# Side-chain swaps in a minibinder against a Natrialba protein

The target is a halobacterial output domain-containing protein from Natrialba.

Target sequence: MDSKVHQRTNSTAGSTAMGQHDYDVDHTASLAVINAVSAVADRDPTELPPLYETIDPDALDALLSEQTETGVRPEVSFSYDGYAVTVVRTETQLSVEVTE

Starting minibinder: QSSFYLTPLRIRERGGPQLMLEISSGGREKILRFPPADVEIRFRPENDPDEEIVIRISANGNVTVFDENDDREVEYDDNFDVAAVFALKVQ

All structures and binding effects described here are computed, and none has been tested by experiment.

## Design 1: Glu46Ile

Swapping the binder's Glu46 for isoleucine leaves predicted binding about the same. This loop residue keeps its backbone hydrogen bond to target Gly71, which needs no particular side chain. Isoleucine adds packing against target Val72, while binder Leu32 loses contact with target Leu63. The starting sequence remains the current lead.

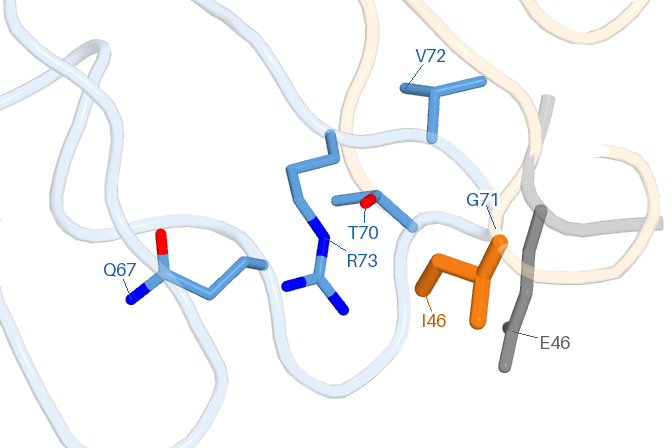
Glu46Ile near target Gly71 and Val72, with the old side chain gray, the new one orange and target residues blue. Throughout, dashed lines are the polar contacts of just the one model drawn; some don't hold up in repeat predictions, and the text doesn't count them.

## Design 2: Leu32Lys

With Leu32Lys, predicted binding is essentially unchanged. Leucine, on binder strand 3, rests against the target's helical Ala59 and Leu63. Lysine finds no lasting partner, and the binder shifts. This nonpolar contact seems dispensable in the starting design, which stays the current lead.

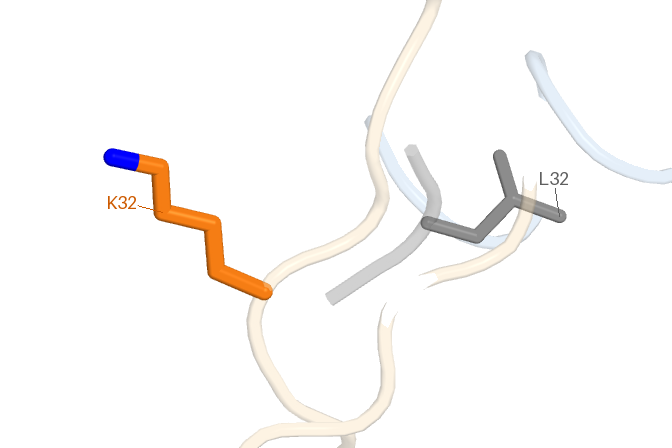
Leu32Lys, with the old binder overlaid on the new pose and no target residue near enough to draw.

## Design 3: Val39Ala

Val39Ala makes little difference to predicted binding. Valine on binder strand 4 packs against target Ile55, whereas the smaller alanine only grazes target Ser77 and Phe78. The lost packing appears to cost little, and the swap is not kept.

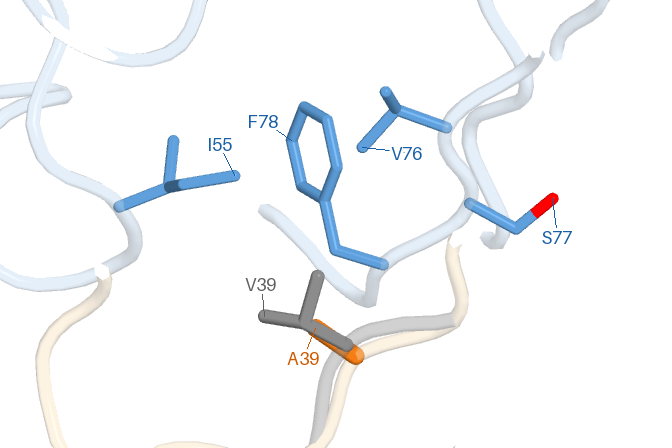
Val39Ala beside target Ile55, Ser77 and Phe78.

## Design 4: Phe4Asp

Predicted binding is stronger with Phe4Asp. The phenylalanine on binder strand 1 lies against target Thr70 and Val72, but aspartate makes no persistent contact. Elsewhere, binder Ser25 gains a hydrogen bond to target Thr68, and binder Gly26 pairs its backbone with target Gln67. These bonds to the target loop may outweigh the lost packing. This design becomes the current lead.

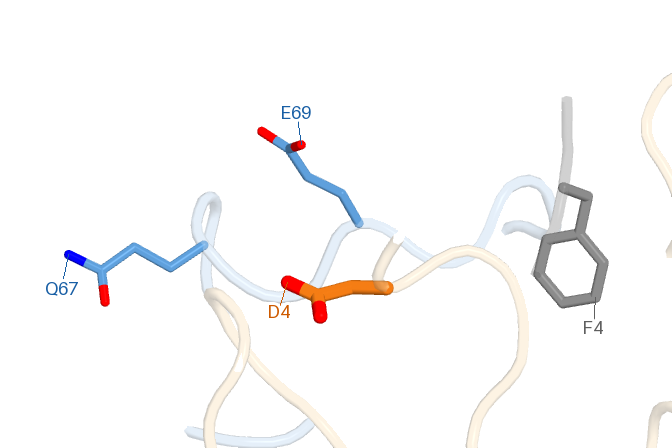
Phe4Asp near target Gln67 and Glu69, with the old binder overlaid on the new pose.

## Design 5: Gly26Leu+Arg33Lys

Gly26Leu+Arg33Lys weakens predicted binding. Binder residue 33 only brushes target Asp56 and Ala59 with either side chain. Leu26 loses glycine's backbone bond to target Gln67, and the neighboring Ser25 bond also disappears. Glycine may permit a loop shape that leucine resists, though the paired swaps leave the cause open.

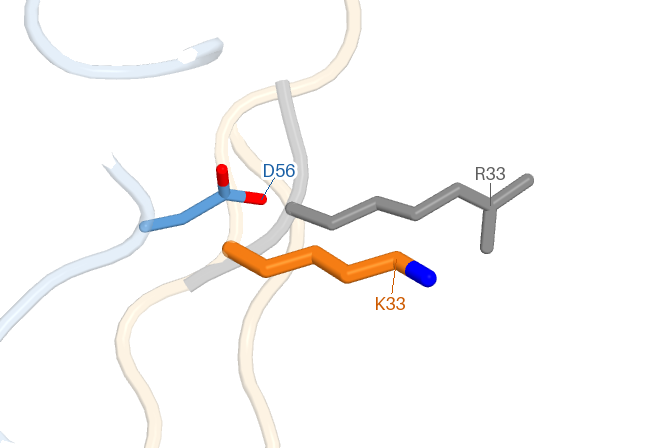
Arg33Lys beside target Asp56.

## Design 6: Asp4Tyr+Tyr5Leu

Predicted binding is weaker for Asp4Tyr+Tyr5Leu. Neither strand 1 position holds a target contact before or after, yet the binder moves. Its Arg33 gains a salt bridge with target Asp56, but its Ser25 and Gly26 lose their loop bonds. The effect is presumably indirect, and Asp4 stays in the current lead.

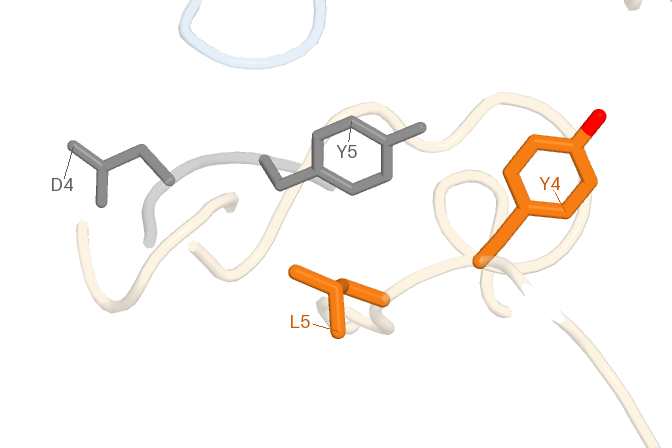
Asp4Tyr+Tyr5Leu, with the old binder overlaid on the new pose and no target residue within drawing range.

## Design 7: Ser25Arg

Ser25Arg gives weaker predicted binding. Serine, on binder strand 2, both packs against and hydrogen-bonds to target Thr68. Arginine instead leans on target Gln67, whose backbone bond to binder Gly26 is lost. A short hydroxyl side chain probably suits this close approach better than a long, charged one.

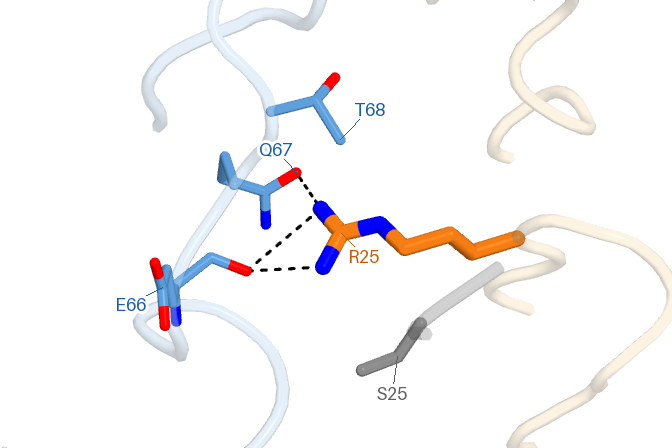
Ser25Arg near target Glu66, Gln67 and Thr68, with the old binder overlaid on the new pose.

## Design 8: Arg33Gln+Phe86Leu

Together, Arg33Gln+Phe86Leu make predicted binding weaker. Both binder positions go from glancing to firmer contact: Gln33 forms a hydrogen bond involving backbone with target Asp56, and Leu86 packs against target Val72. These gains apparently fail to offset the loss of the binder's Ser25 and Gly26 loop bonds and of Leu32's contact with target Leu63.

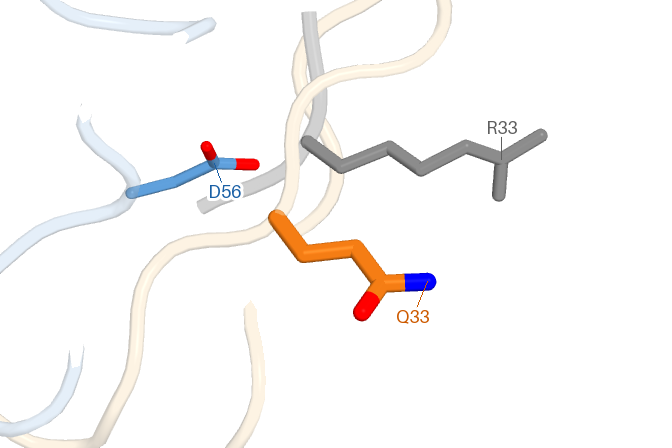
Arg33Gln beside target Asp56.

## Design 9: Leu6Phe+Ile41Trp

Predicted binding is far weaker with Leu6Phe+Ile41Trp. In the current lead, Leu6 has no regular target contact, while Ile41 on strand 4 nestles against target Leu63 and Val76. The new complex cannot be placed reliably. Tryptophan may overfill this nonpolar site, or Phe6 may disturb the binder's fold.

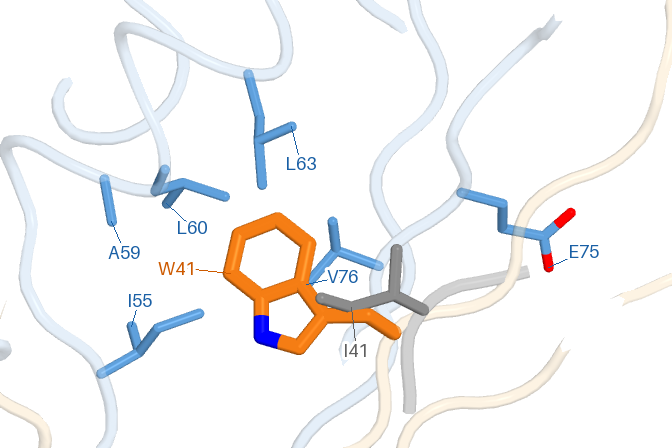
Ile41Trp among target Ile55, Ala59, Leu63 and Val76.

## Design 10: Ser24Ala+Leu32Ala

Ser24Ala+Leu32Ala yields weaker predicted binding. Binder Ala24 gives up serine's faint contact with target Thr68, and Ala32 reaches target Ala59 but no longer Leu63. Since the starting design tolerates losing Leu32's packing, the accompanying loss of the Ser25 and Gly26 loop bonds may matter more.

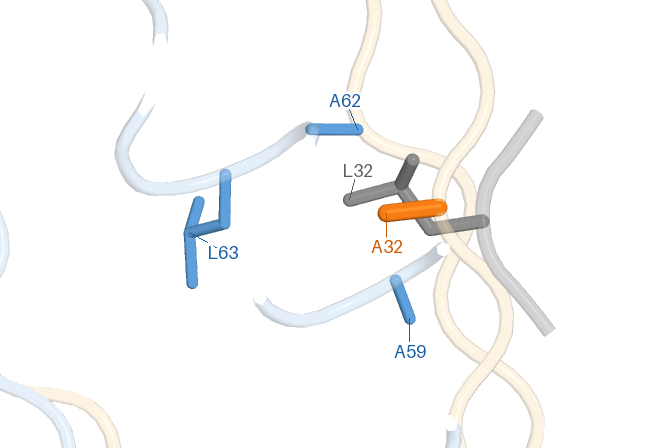
Leu32Ala facing target Ala59, Ala62 and Leu63.

## Design 11: Phe43Tyr+Glu46Pro

With Phe43Tyr+Glu46Pro, predicted binding is much weaker. The binder's ring at 43 still packs against target Val72 and Pro74, but Pro46 only skims target Gly71, where glutamate sat closely. The binder's bonds to the target loop also go. Proline restricts the backbone and lacks an amide hydrogen, which could be awkward here, although this pair cannot separate the swaps.

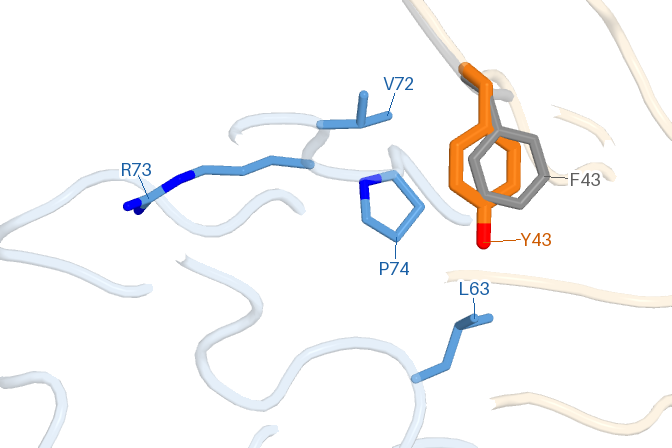
Phe43Tyr beside target Leu63, Val72 and Pro74.

## Design 12: Leu32Phe+Arg33Lys

Predicted binding weakens with Leu32Phe+Arg33Lys. Although larger than leucine, binder Phe32 keeps only target Ala59 and misses Leu63, while Lys33 remains marginal near target Asp56. The Ser25 and Gly26 loop bonds are again absent. Added bulk on strand 3 does not seem to improve the fit to the helix.

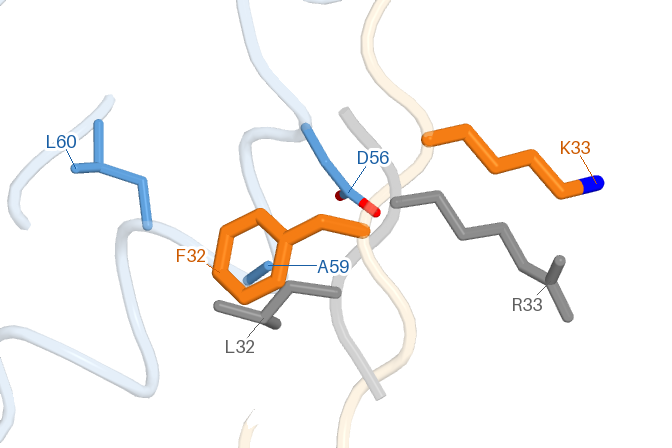
Leu32Phe+Arg33Lys near target Asp56, Ala59 and Leu60, with the old binder overlaid on the new pose.

## Design 13: Pro35Arg

Pro35Arg results in weaker predicted binding. This binder loop proline just reaches target Asp56, and arginine instead lies against target Glu53 without forming a salt bridge. The binder also loses its Ser25 and Gly26 bonds and Leu32's contact with target Leu63. Proline's rigidity may help position the adjoining strand.

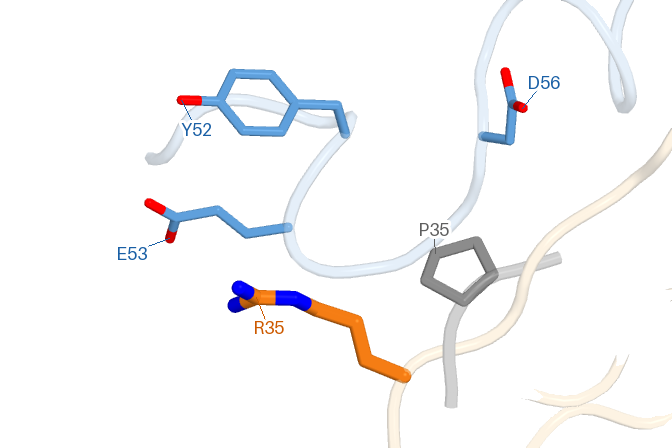
Pro35Arg near target Tyr52, Glu53 and Asp56.

## Design 14: Leu32Val+Pro45Ala

For Leu32Val+Pro45Ala, predicted binding is weaker. The shorter binder Val32 keeps target Ala59 and trades Leu63 for Ala62, while Ala45 loses proline's light touch on target Val72. Binder Ile41 parts from target Val76, and the loop bonds vanish, suggesting a loosening that extends beyond either swap.

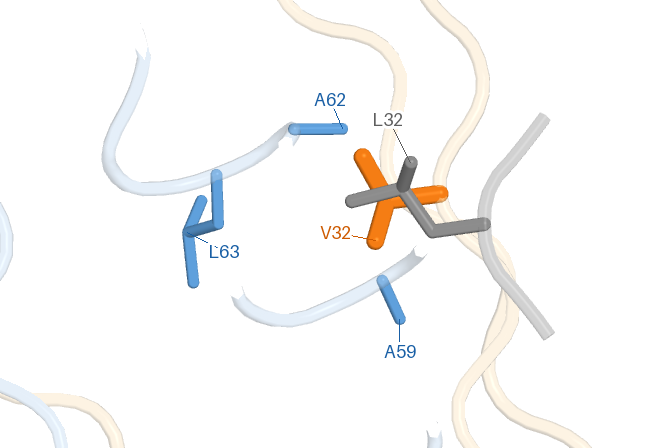
Leu32Val facing target Ala59, Ala62 and Leu63.

## Design 15: Asp4Ser+Arg44Tyr

Asp4Ser+Arg44Tyr leaves predicted binding weaker. Binder Ser4, like aspartate, has no stable target contact. On strand 4, Tyr44 packs against target Arg73 and Glu75 and pairs backbones with Arg73, but cannot reproduce arginine's salt bridge to Glu75. That lost charge pair may contribute, along with the missing Ser25 and Gly26 bonds.

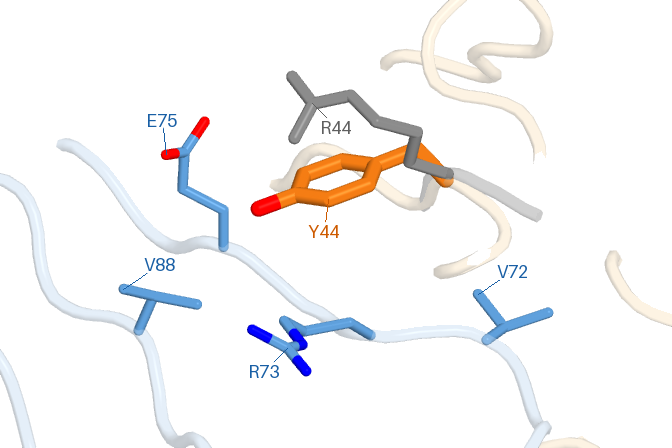
Asp4Ser+Arg44Tyr is shown at the Arg44Tyr site, beside target Arg73 and Glu75.

## Design 16: Glu46Ile

Made in the Asp4 background, Glu46Ile gives weaker predicted binding. Isoleucine retains packing on target Gly71, adds a backbone bond to it and reaches target Val72. However, the binder loses the Ser25 and Gly26 bonds, which the starting design never had. This may explain why the swap is neutral there and costly here.

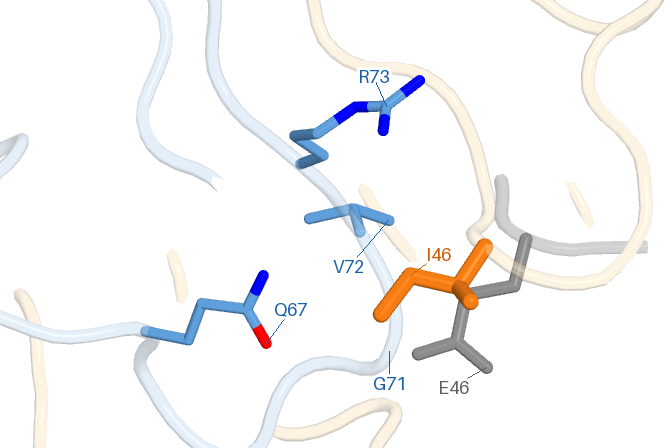
Glu46Ile near target Gln67, Gly71 and Val72.

## Design 17: Phe43Tyr

Predicted binding is weaker with Phe43Tyr alone. Packing against target Val72 and Pro74 persists, but the binder's loop bonds do not. The added hydroxyl may be poorly suited to these nonpolar surroundings. The decline is smaller than in design 11, implying that Pro46 adds a penalty there.

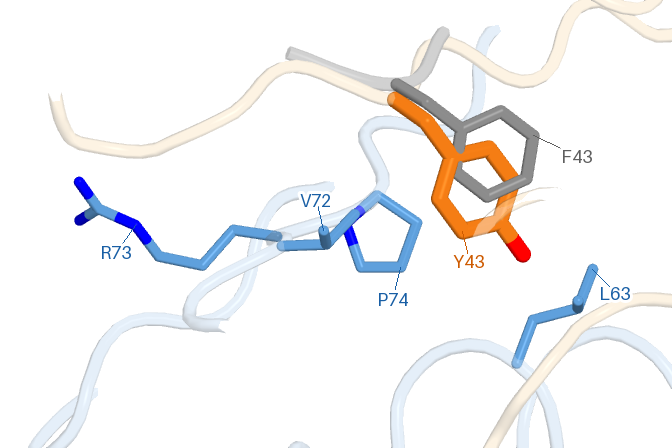
Phe43Tyr beside target Leu63, Val72 and Pro74.

## Design 18: Asp4Phe+Phe80Lys

Asp4Phe+Phe80Lys makes predicted binding far stronger. The restored Phe4 packs against target Glu69 and Val72, while binder loop position 80 has no sustained target contact as either residue. The binder shifts, losing its bonds to target Thr68 and Gln67. Instead, its Lys30 hydrogen-bonds to target Ser65 and the backbone of Ala62, and its Phe34 reaches target Leu63. Both swaps are kept.

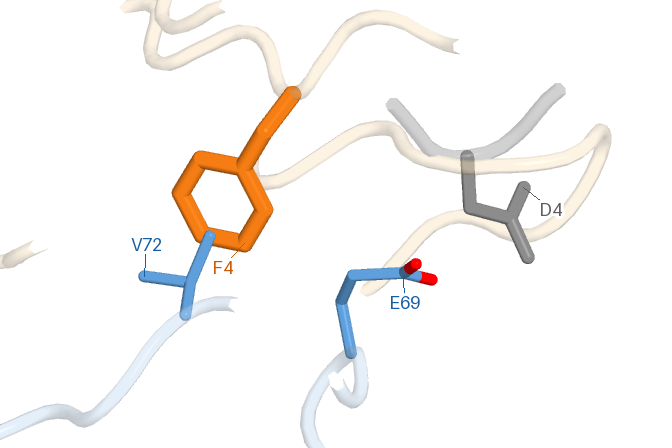
Asp4Phe beside target Glu69 and Val72, with the old binder overlaid on the new pose.

## The resulting binder

Design 18 is the best overall, with a confidently modeled interface and far stronger predicted binding than the start.

Final sequence: QSSFYLTPLRIRERGGPQLMLEISSGGREKILRFPPADVEIRFRPENDPDEEIVIRISANGNVTVFDENDDREVEYDDNKDVAAVFALKVQ

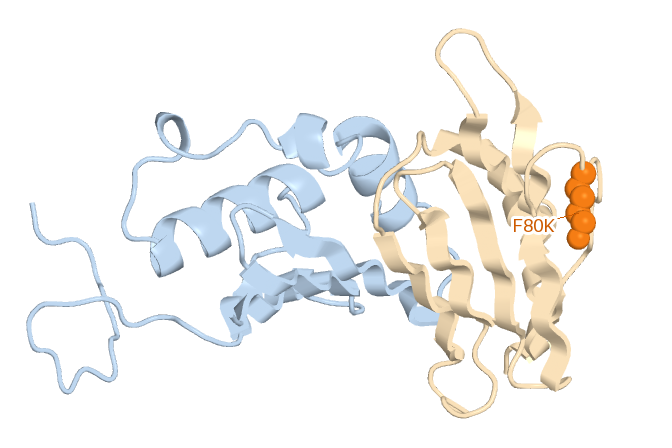
The final complex, with the target pale blue, the binder pale orange and the side chain that differs from the start as orange spheres.

Because position 4 returns to phenylalanine, Phe80Lys is the only net change and accounts for the gain over the start. Its own contacts offer no explanation; it may act through the binder's fold or orientation.

## What the target favors

The predictions favor a binder strand paired along the target's strand, with backbone bonds from binder Glu40, Arg42 and Glu46 to target Ser77, Glu75 and Gly71. A positive side chain at binder position 44 complements target Glu75.

Alongside, the models favor nonpolar packing. Binder Leu32, Phe34, Ile41 and Phe43 surround target Leu63, while Phe4, Phe43 and Leu88 cover target Val72. At the rim, hydrogen bonds come from a small hydroxyl at binder 25, now paired with target Glu69, and from Lys30. Lysine is preferred to phenylalanine at binder 80, and positions 32 and 39 tolerate some change in the starting design.

The predictions disfavor arginine at binder 25 or 35 and tyrosine at 43, each tested alone in the Asp4 background. Proline at 46 and added bulk at 6 and 41 together also warrant caution. A new local contact is best judged by what the rest of the interface keeps.